Interviewer: The target is antibiotic biosynthesis monooxygenase from a Candidatus Sericytochromatia bacterium: MLTIINQLSVKPAYLDQVEAGFLEHLDLLKSCEGFCGFRFLKPIDESSACIVEVSWRDEAAFEAWKQSEHFKLSHANLGQFREAFTGPPKFGRFSVSADIPLKN

The starting nanobody, numbered sequentially, is: QVQLVESGGGLVQAGGSLRLSCAASGYTSSIDVMGWYRQAPGKERELVAGIYTSDGSSYYADSVKGRFTISRDNAKNTVYLQMNSLKPEDTAVYYCAAIFAELLLLAYWGQGTQVTVSS

Structure prediction before any mutation:
Amino acid sequence: MLTIINQLSVKPAYLDQVEAGFLEHLDLLKSCEGFCGFRFLKPIDESSACIVEVSWRDEAAFEAWKQSEHFKLSHANLGQFREAFTGPPKFGRFSVSADIPLKN
Amino acid sequence: QVQLVESGGGLVQAGGSLRLSCAASGYTSSIDVMGWYRQAPGKERELVAGIYTSDGSSYYADSVKGRFTISRDNAKNTVYLQMNSLKPEDTAVYYCAAIFAELLLLAYWGQGTQVTVSS
């Protein structure tokens, strides 16, 4: 499983709006072949980044999504949230080597 | 954090040509696609063309295939839209987009450049 971690420097007052921007099109992503999951993590303390976590079955599923008509046709305007960000995003791509659910 | 500046719009007669430019600056190294979209008054923003930064492959809306060409200058982080055989229905504000696949269906947009095609 491929997991993409996106660290966003979001002003606290804008966290709900930024979350809504990501969630607005999530139903379309749920229909994509190999889409595994999405998490939006809000910081509990001031020093932490907001985290967007997206999981795909594998790298091929992610690459196929980048070639899809859905990806090509429409993108929401992130510029409407320009005032919400204090710095550039930091992206990382990870292979999940252990995934051990312990409860609920 | 990504700034996009479009230029090259203007007034042109039907059958004419224009070349749009979009210069990207700031955090540009992870851009997956540079694209052009347009919005006519009273209409939704629609795809015009896109180009993948990985291999330079491109795609077009059906309404512009054969008339418009997207290209990219990797050295300058600049994308171009060559618009030939322009029609009055091509009249719109043209927006450049920088698309990061990791941001899912969110993108950075420029402020737009007006293209007006008179008959």

Designer: All structures and binding outcomes here are computed, and none has been measured.

Interviewer: In the binder's CDR3, L106 touches target G21, F22, A76 and L78. Does L106P improve the fit?

Designer: No, predicted binding is about unchanged, so the starting design remains the template. The pose shifts and proline meets target H75 and L78, apparently an even trade.

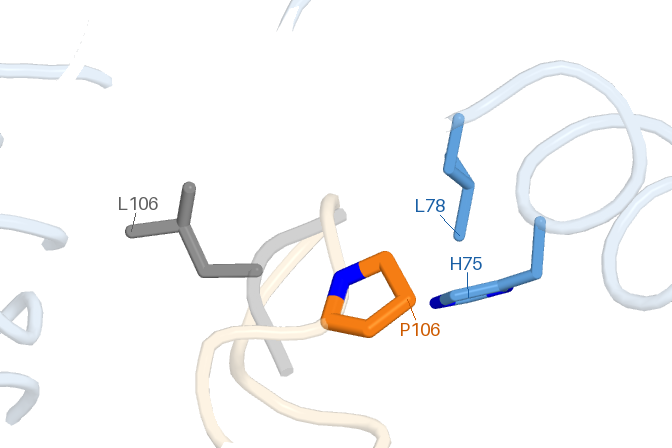
L106P beside target H75 and L78, with the old binder overlaid on the new pose (old side chain gray, new orange, target blue). The close-ups each come from a single predicted structure, whose polar contacts are dashed; the text goes by what most predictions agree on, which may be fewer bonds.

Interviewer: Would L106W, replacing that same leucine, be preferred?

Designer: Yes, it is predicted to bind far better and becomes the template. The pose shifts, and tryptophan lies against target F85, G87, P88 and P89. Its broad ring probably suits this loop's aromatic and proline surfaces.

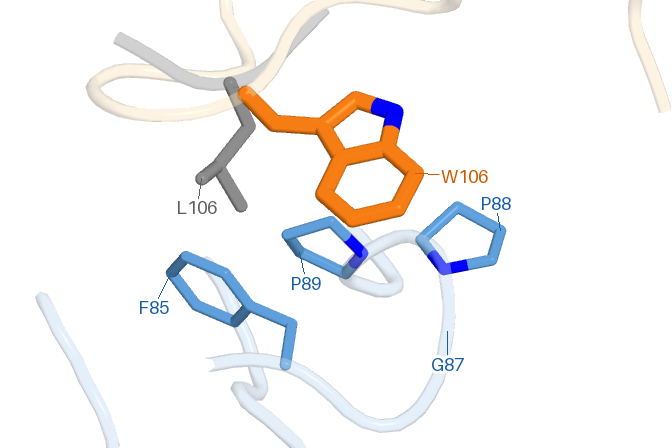
L106W with target F85, G87, P88 and P89, the old binder overlaid on the new pose.

Interviewer: CDR2's Y52 hydrogen-bonds to the target's K66 backbone and touches K66, Q67, F71 and K72. CDR3's E102 forms a salt bridge with target R93 and contacts I4, N6, F62 and F91. How would Y52F/E102T fare?

Designer: Likely far worse than the template. Phenylalanine keeps the packing but loses the hydrogen bond, while threonine loses I4 and the salt bridge. Either polar loss could be responsible.

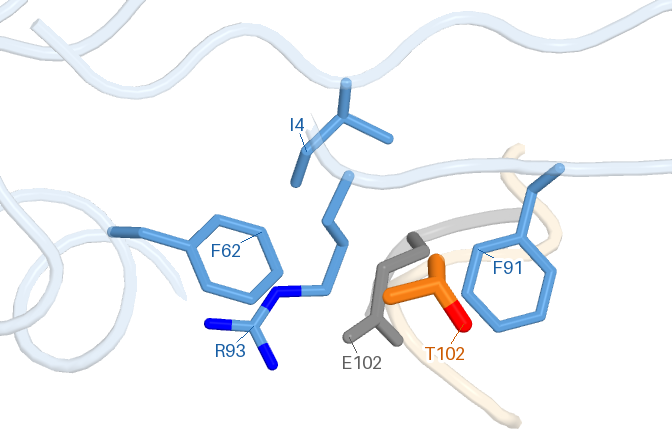
E102T with target I4, F62, F91 and R93.

Interviewer: CDR1's V33 rests on target F71, and CDR2's S54 grazes Q67. Does V33T/S54G improve complementarity?

Designer: No, predicted binding worsens. Threonine meets target H75 instead, and glycine has no steady contact. Losing nonpolar packing on F71 may hurt, though the replacements cannot be separated.

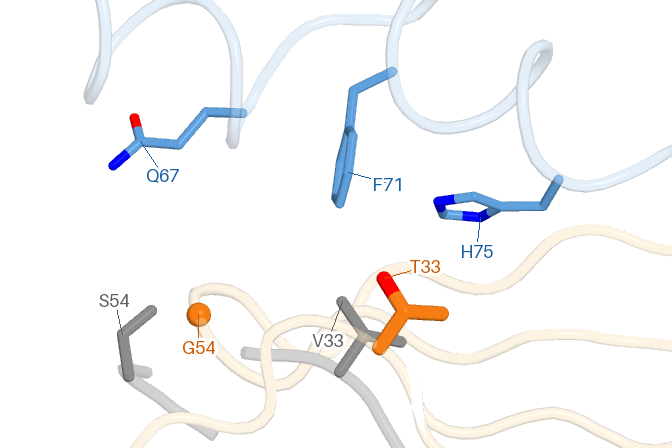
V33T/S54G with target Q67, F71 and H75.

Interviewer: CDR2's Y59 lies against target K72, and CDR3's I99 against H75 and L78. Would Y59W/I99Q be preferred?

Designer: No, the template is expected to bind far better. Tryptophan still meets K72, while glutamine adds target F71 and a hydrogen bond to H75. That bond may not repay burying a polar group, but both replacements are suspects.

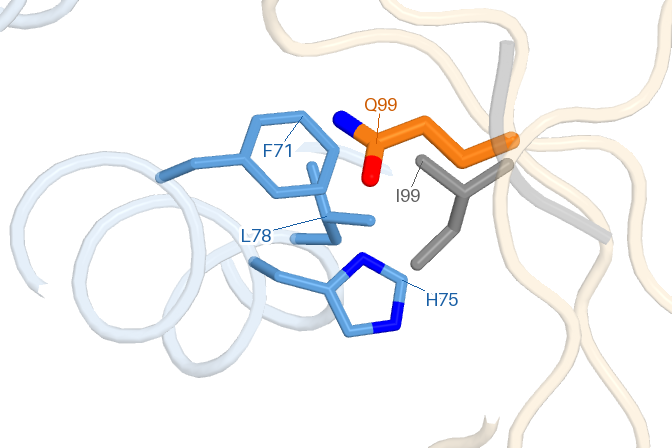
I99Q with target F71, H75 and L78.

Interviewer: The binder's W106 covers target F85, G87, P88 and P89. How would W106Y compare?

Designer: Likely on par, so tryptophan stays. Tyrosine covers the same residues, suggesting that either large aromatic ring serves.

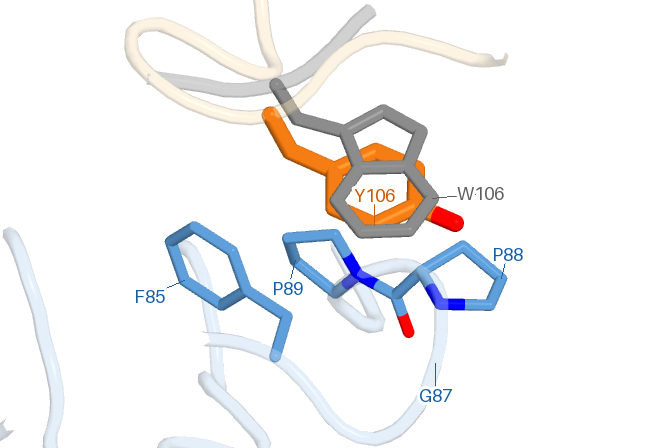
W106Y with target F85, G87, P88 and P89.

Interviewer: In CDR3, L103 touches target P89 and F91, and L104 touches F22, H25 and W65. Does L103E/L104I improve the interface?

Designer: Yes, predicted binding improves, and this design becomes the template. Glutamate keeps P89 and F91. Isoleucine packs against target N6, F22 and V52, and its backbone hydrogen-bonds to N6. Its branched shape may seat the loop better against the target's strands, though neither replacement can take sole credit.

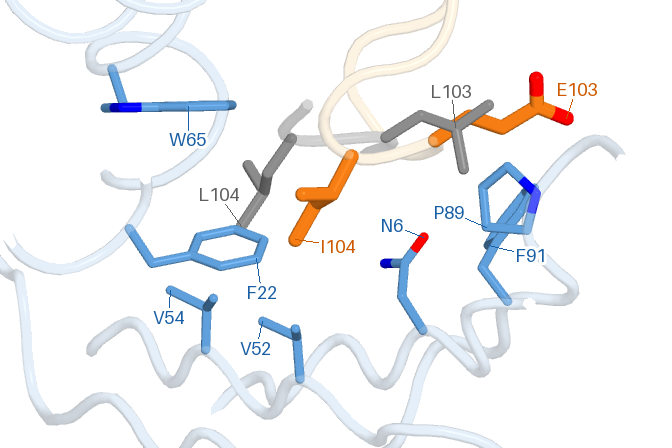
L103E/L104I with target N6, F22, V52, V54, W65, P89 and F91.

Interviewer: With the binder's Y52 bonded to the target's K66 backbone and I104 to N6, would Y52R/I104L be preferred?

Designer: No, the template is predicted to bind far better. The variant has no reliable pose to interpret. Arginine near target K66 and K72 could be repelled, and restoring leucine may also cost something.

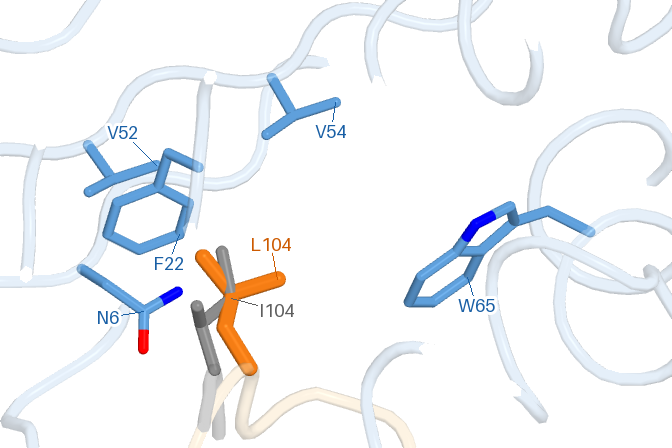
I104L overlaid on the earlier design's pose, with target N6, F22, V52, V54 and W65.

Interviewer: The binder's S54 skims target Q67, while CDR3's L105 nestles among F22, L78, F81 and F85. How would S54H/L105G fare?

Designer: Likely worse. Histidine still only skims Q67, and glycine hardly reaches the hydrophobic cluster. Emptying that space is the more plausible cause.

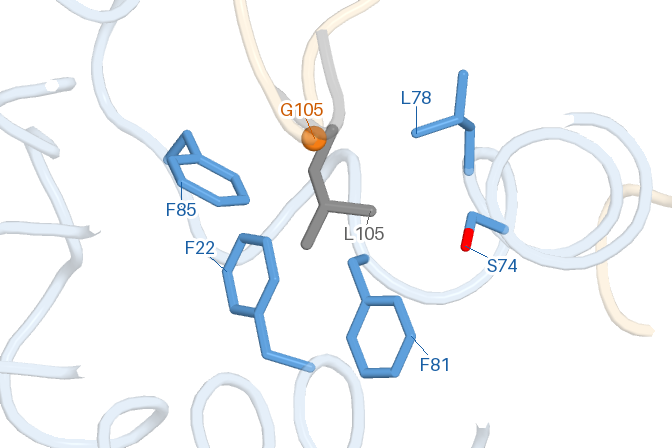
L105G with target F22, S74, L78, F81 and F85.

Interviewer: Does I99Q alone improve on the isoleucine's fit against target H75 and L78?

Designer: No, modelled binding worsens. Glutamine keeps both neighbors, but the pose shifts, and the binder's framework Y37 trades its backbone bond with target H75 for one with L78. This spot seems to prefer a nonpolar side chain.

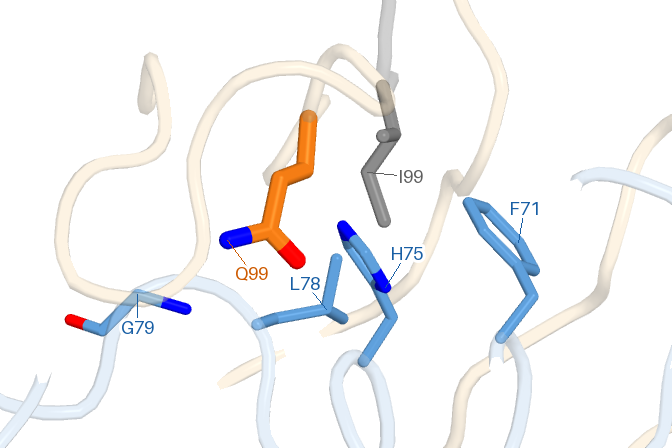
I99Q with target F71, H75, L78 and G79.

Interviewer: The binder's S54 has only that faint contact with target Q67. Would S54E be preferred?

Designer: No, neither is predicted to bind better, so serine stays. Glutamate sits near the like charge of target E63 without evident cost, perhaps because this edge is open to water.

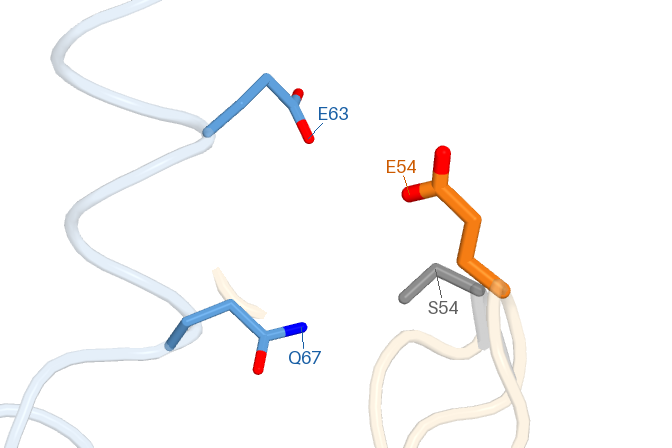
S54E with target E63 and Q67.

Interviewer: The binder's V33 meets target F71, and Y59 meets K72. What would V33M/Y59W do?

Designer: It would likely match the template, which stays. Both replacements keep their partners, so extra bulk seems tolerated. This also points toward glutamine as the problem in Y59W/I99Q, although the template differs.

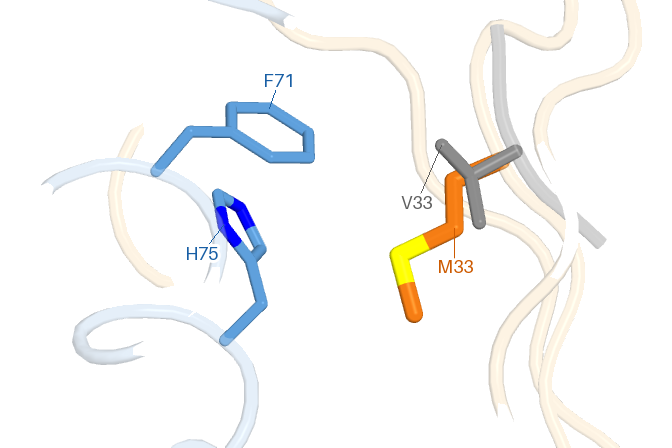
V33M with target F71 and H75.

Interviewer: CDR3's A101 touches target K66 and F71, and I104 sits against N6, F22 and V52. Does A101V/I104E improve complementarity?

Designer: No, predicted binding is far worse. Valine adds target F62 and W65, while glutamate hydrogen-bonds to N6 and touches L8 and F22. Burying a charge among nonpolar residues is probably costly, and valine may crowd its site too.

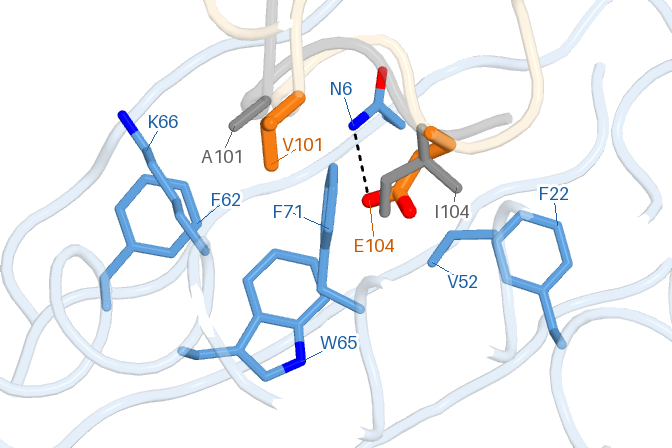
A101V/I104E with target N6, F22, V52, F62, W65, K66 and F71.

Interviewer: The binder's Y59 packs only against target K72. Would Y59G be preferred?

Designer: No, the template is expected to bind far better, and no dependable pose emerges. A ring against the lysine's hydrocarbon stem may be important, or glycine may loosen the binder's own structure.

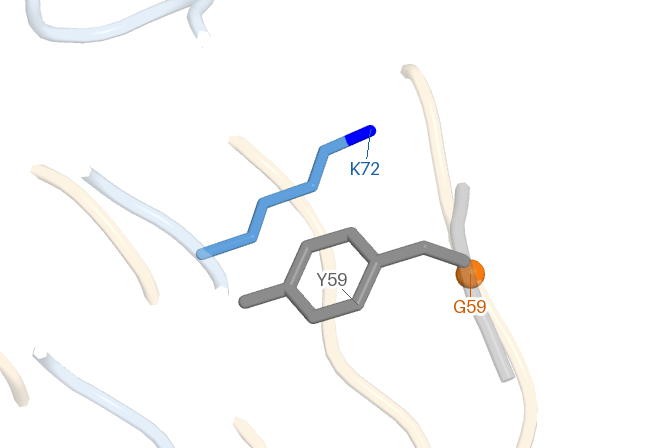
Y59G with target K72.

Interviewer: Were the binder to carry Y52E, replacing the tyrosine against target K66, Q67, F71 and K72, how would it fare?

Designer: Likely far worse, again without a trustworthy pose. Nearby lysines might seem to invite an acid, but glutamate probably cannot replace the ring's packing and the hydroxyl's reach to the K66 backbone.

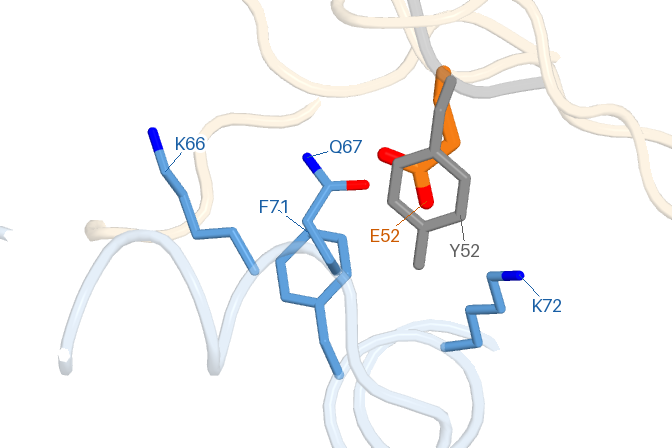
Y52E with target K66, Q67, F71 and K72.

Interviewer: Does W106L improve on tryptophan's fit along target F85, G87, P88 and P89?

Designer: No, computed binding is far worse. Leucine keeps P89 but otherwise turns to target F22 and L78. With tyrosine tolerated, this suggests the loop needs a broad aromatic face beyond simple hydrophobicity.

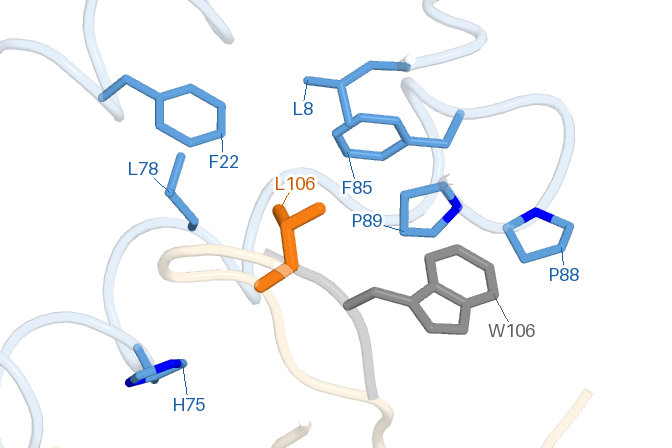
W106L with target L8, F22, H75, L78, F85, P88 and P89.

Interviewer: The binder's E103 touches target P89 and F91, and L105 touches F22, L78, F81 and F85. Would E103R/L105I be preferred?

Designer: No, the template is predicted to bind far better. Both replacements keep their neighbors, but the binder's I104 loses its backbone bond to target N6. Either the charge reversal or the altered branching could unsettle the loop.

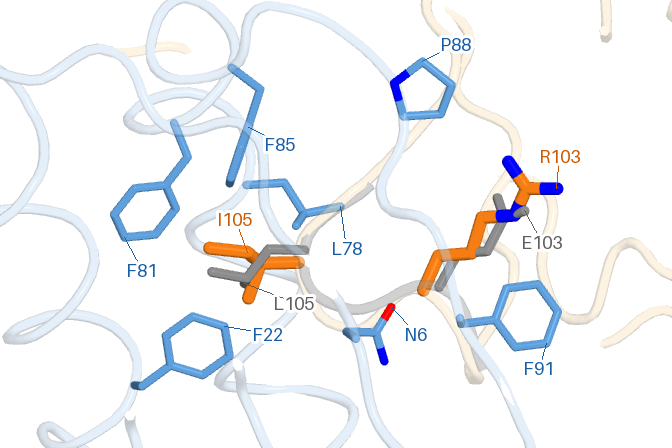
E103R/L105I with target N6, F22, L78, F81, F85, P88 and F91.

Interviewer: CDR3's Y108 just brushes target P88. How would Y108F fare?

Designer: Likely far worse. Phenylalanine packs against P88, yet the binder's I104 loses contact with target N6. The hydroxyl may help shape CDR3, but local contacts do not explain so large a drop.

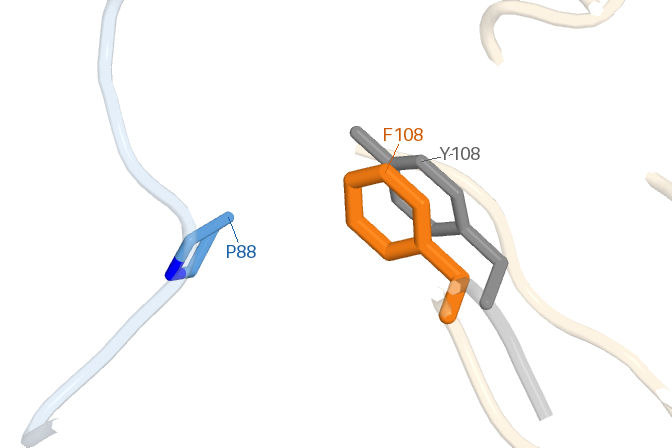
Y108F with target P88.

Interviewer: Which design is best overall?

Designer: L103E/L104I/L106W, with a confidently modelled interface and far better predicted binding than the start: QVQLVESGGGLVQAGGSLRLSCAASGYTSSIDVMGWYRQAPGKERELVAGIYTSDGSSYYADSVKGRFTISRDNAKNTVYLQMNSLKPEDTAVYYCAAIFAEEILWAYWGQGTQVTVSS

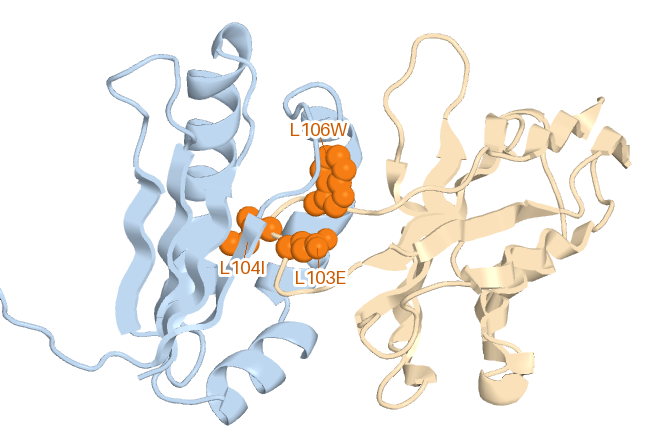
The whole final complex, with the target pale blue, the binder pale orange and side chains that differ from the start as orange spheres.

Interviewer: What does this target want from a binder?

Designer: The predictions favor a large aromatic at binder position 106, tryptophan or tyrosine, against the target's F85 to P89 loop. They favor nonpolar I99 against target H75 and L78, and the binder's Y52 and an aromatic at 59 along the helix bearing K66 and K72. Y108 is worth keeping despite its faint contact.

Paired replacements give less certain support to the binder's small A101, E102 beside target R93, E103 with I104 near target N6, and L105 in the hydrophobic cluster. Binder positions 33 and 54 appear to allow some variation.

The predictions argue against charge at binder positions 52 or 104, glutamine at 99, glycine at 59 or 105, and leucine or proline in place of the aromatic at 106.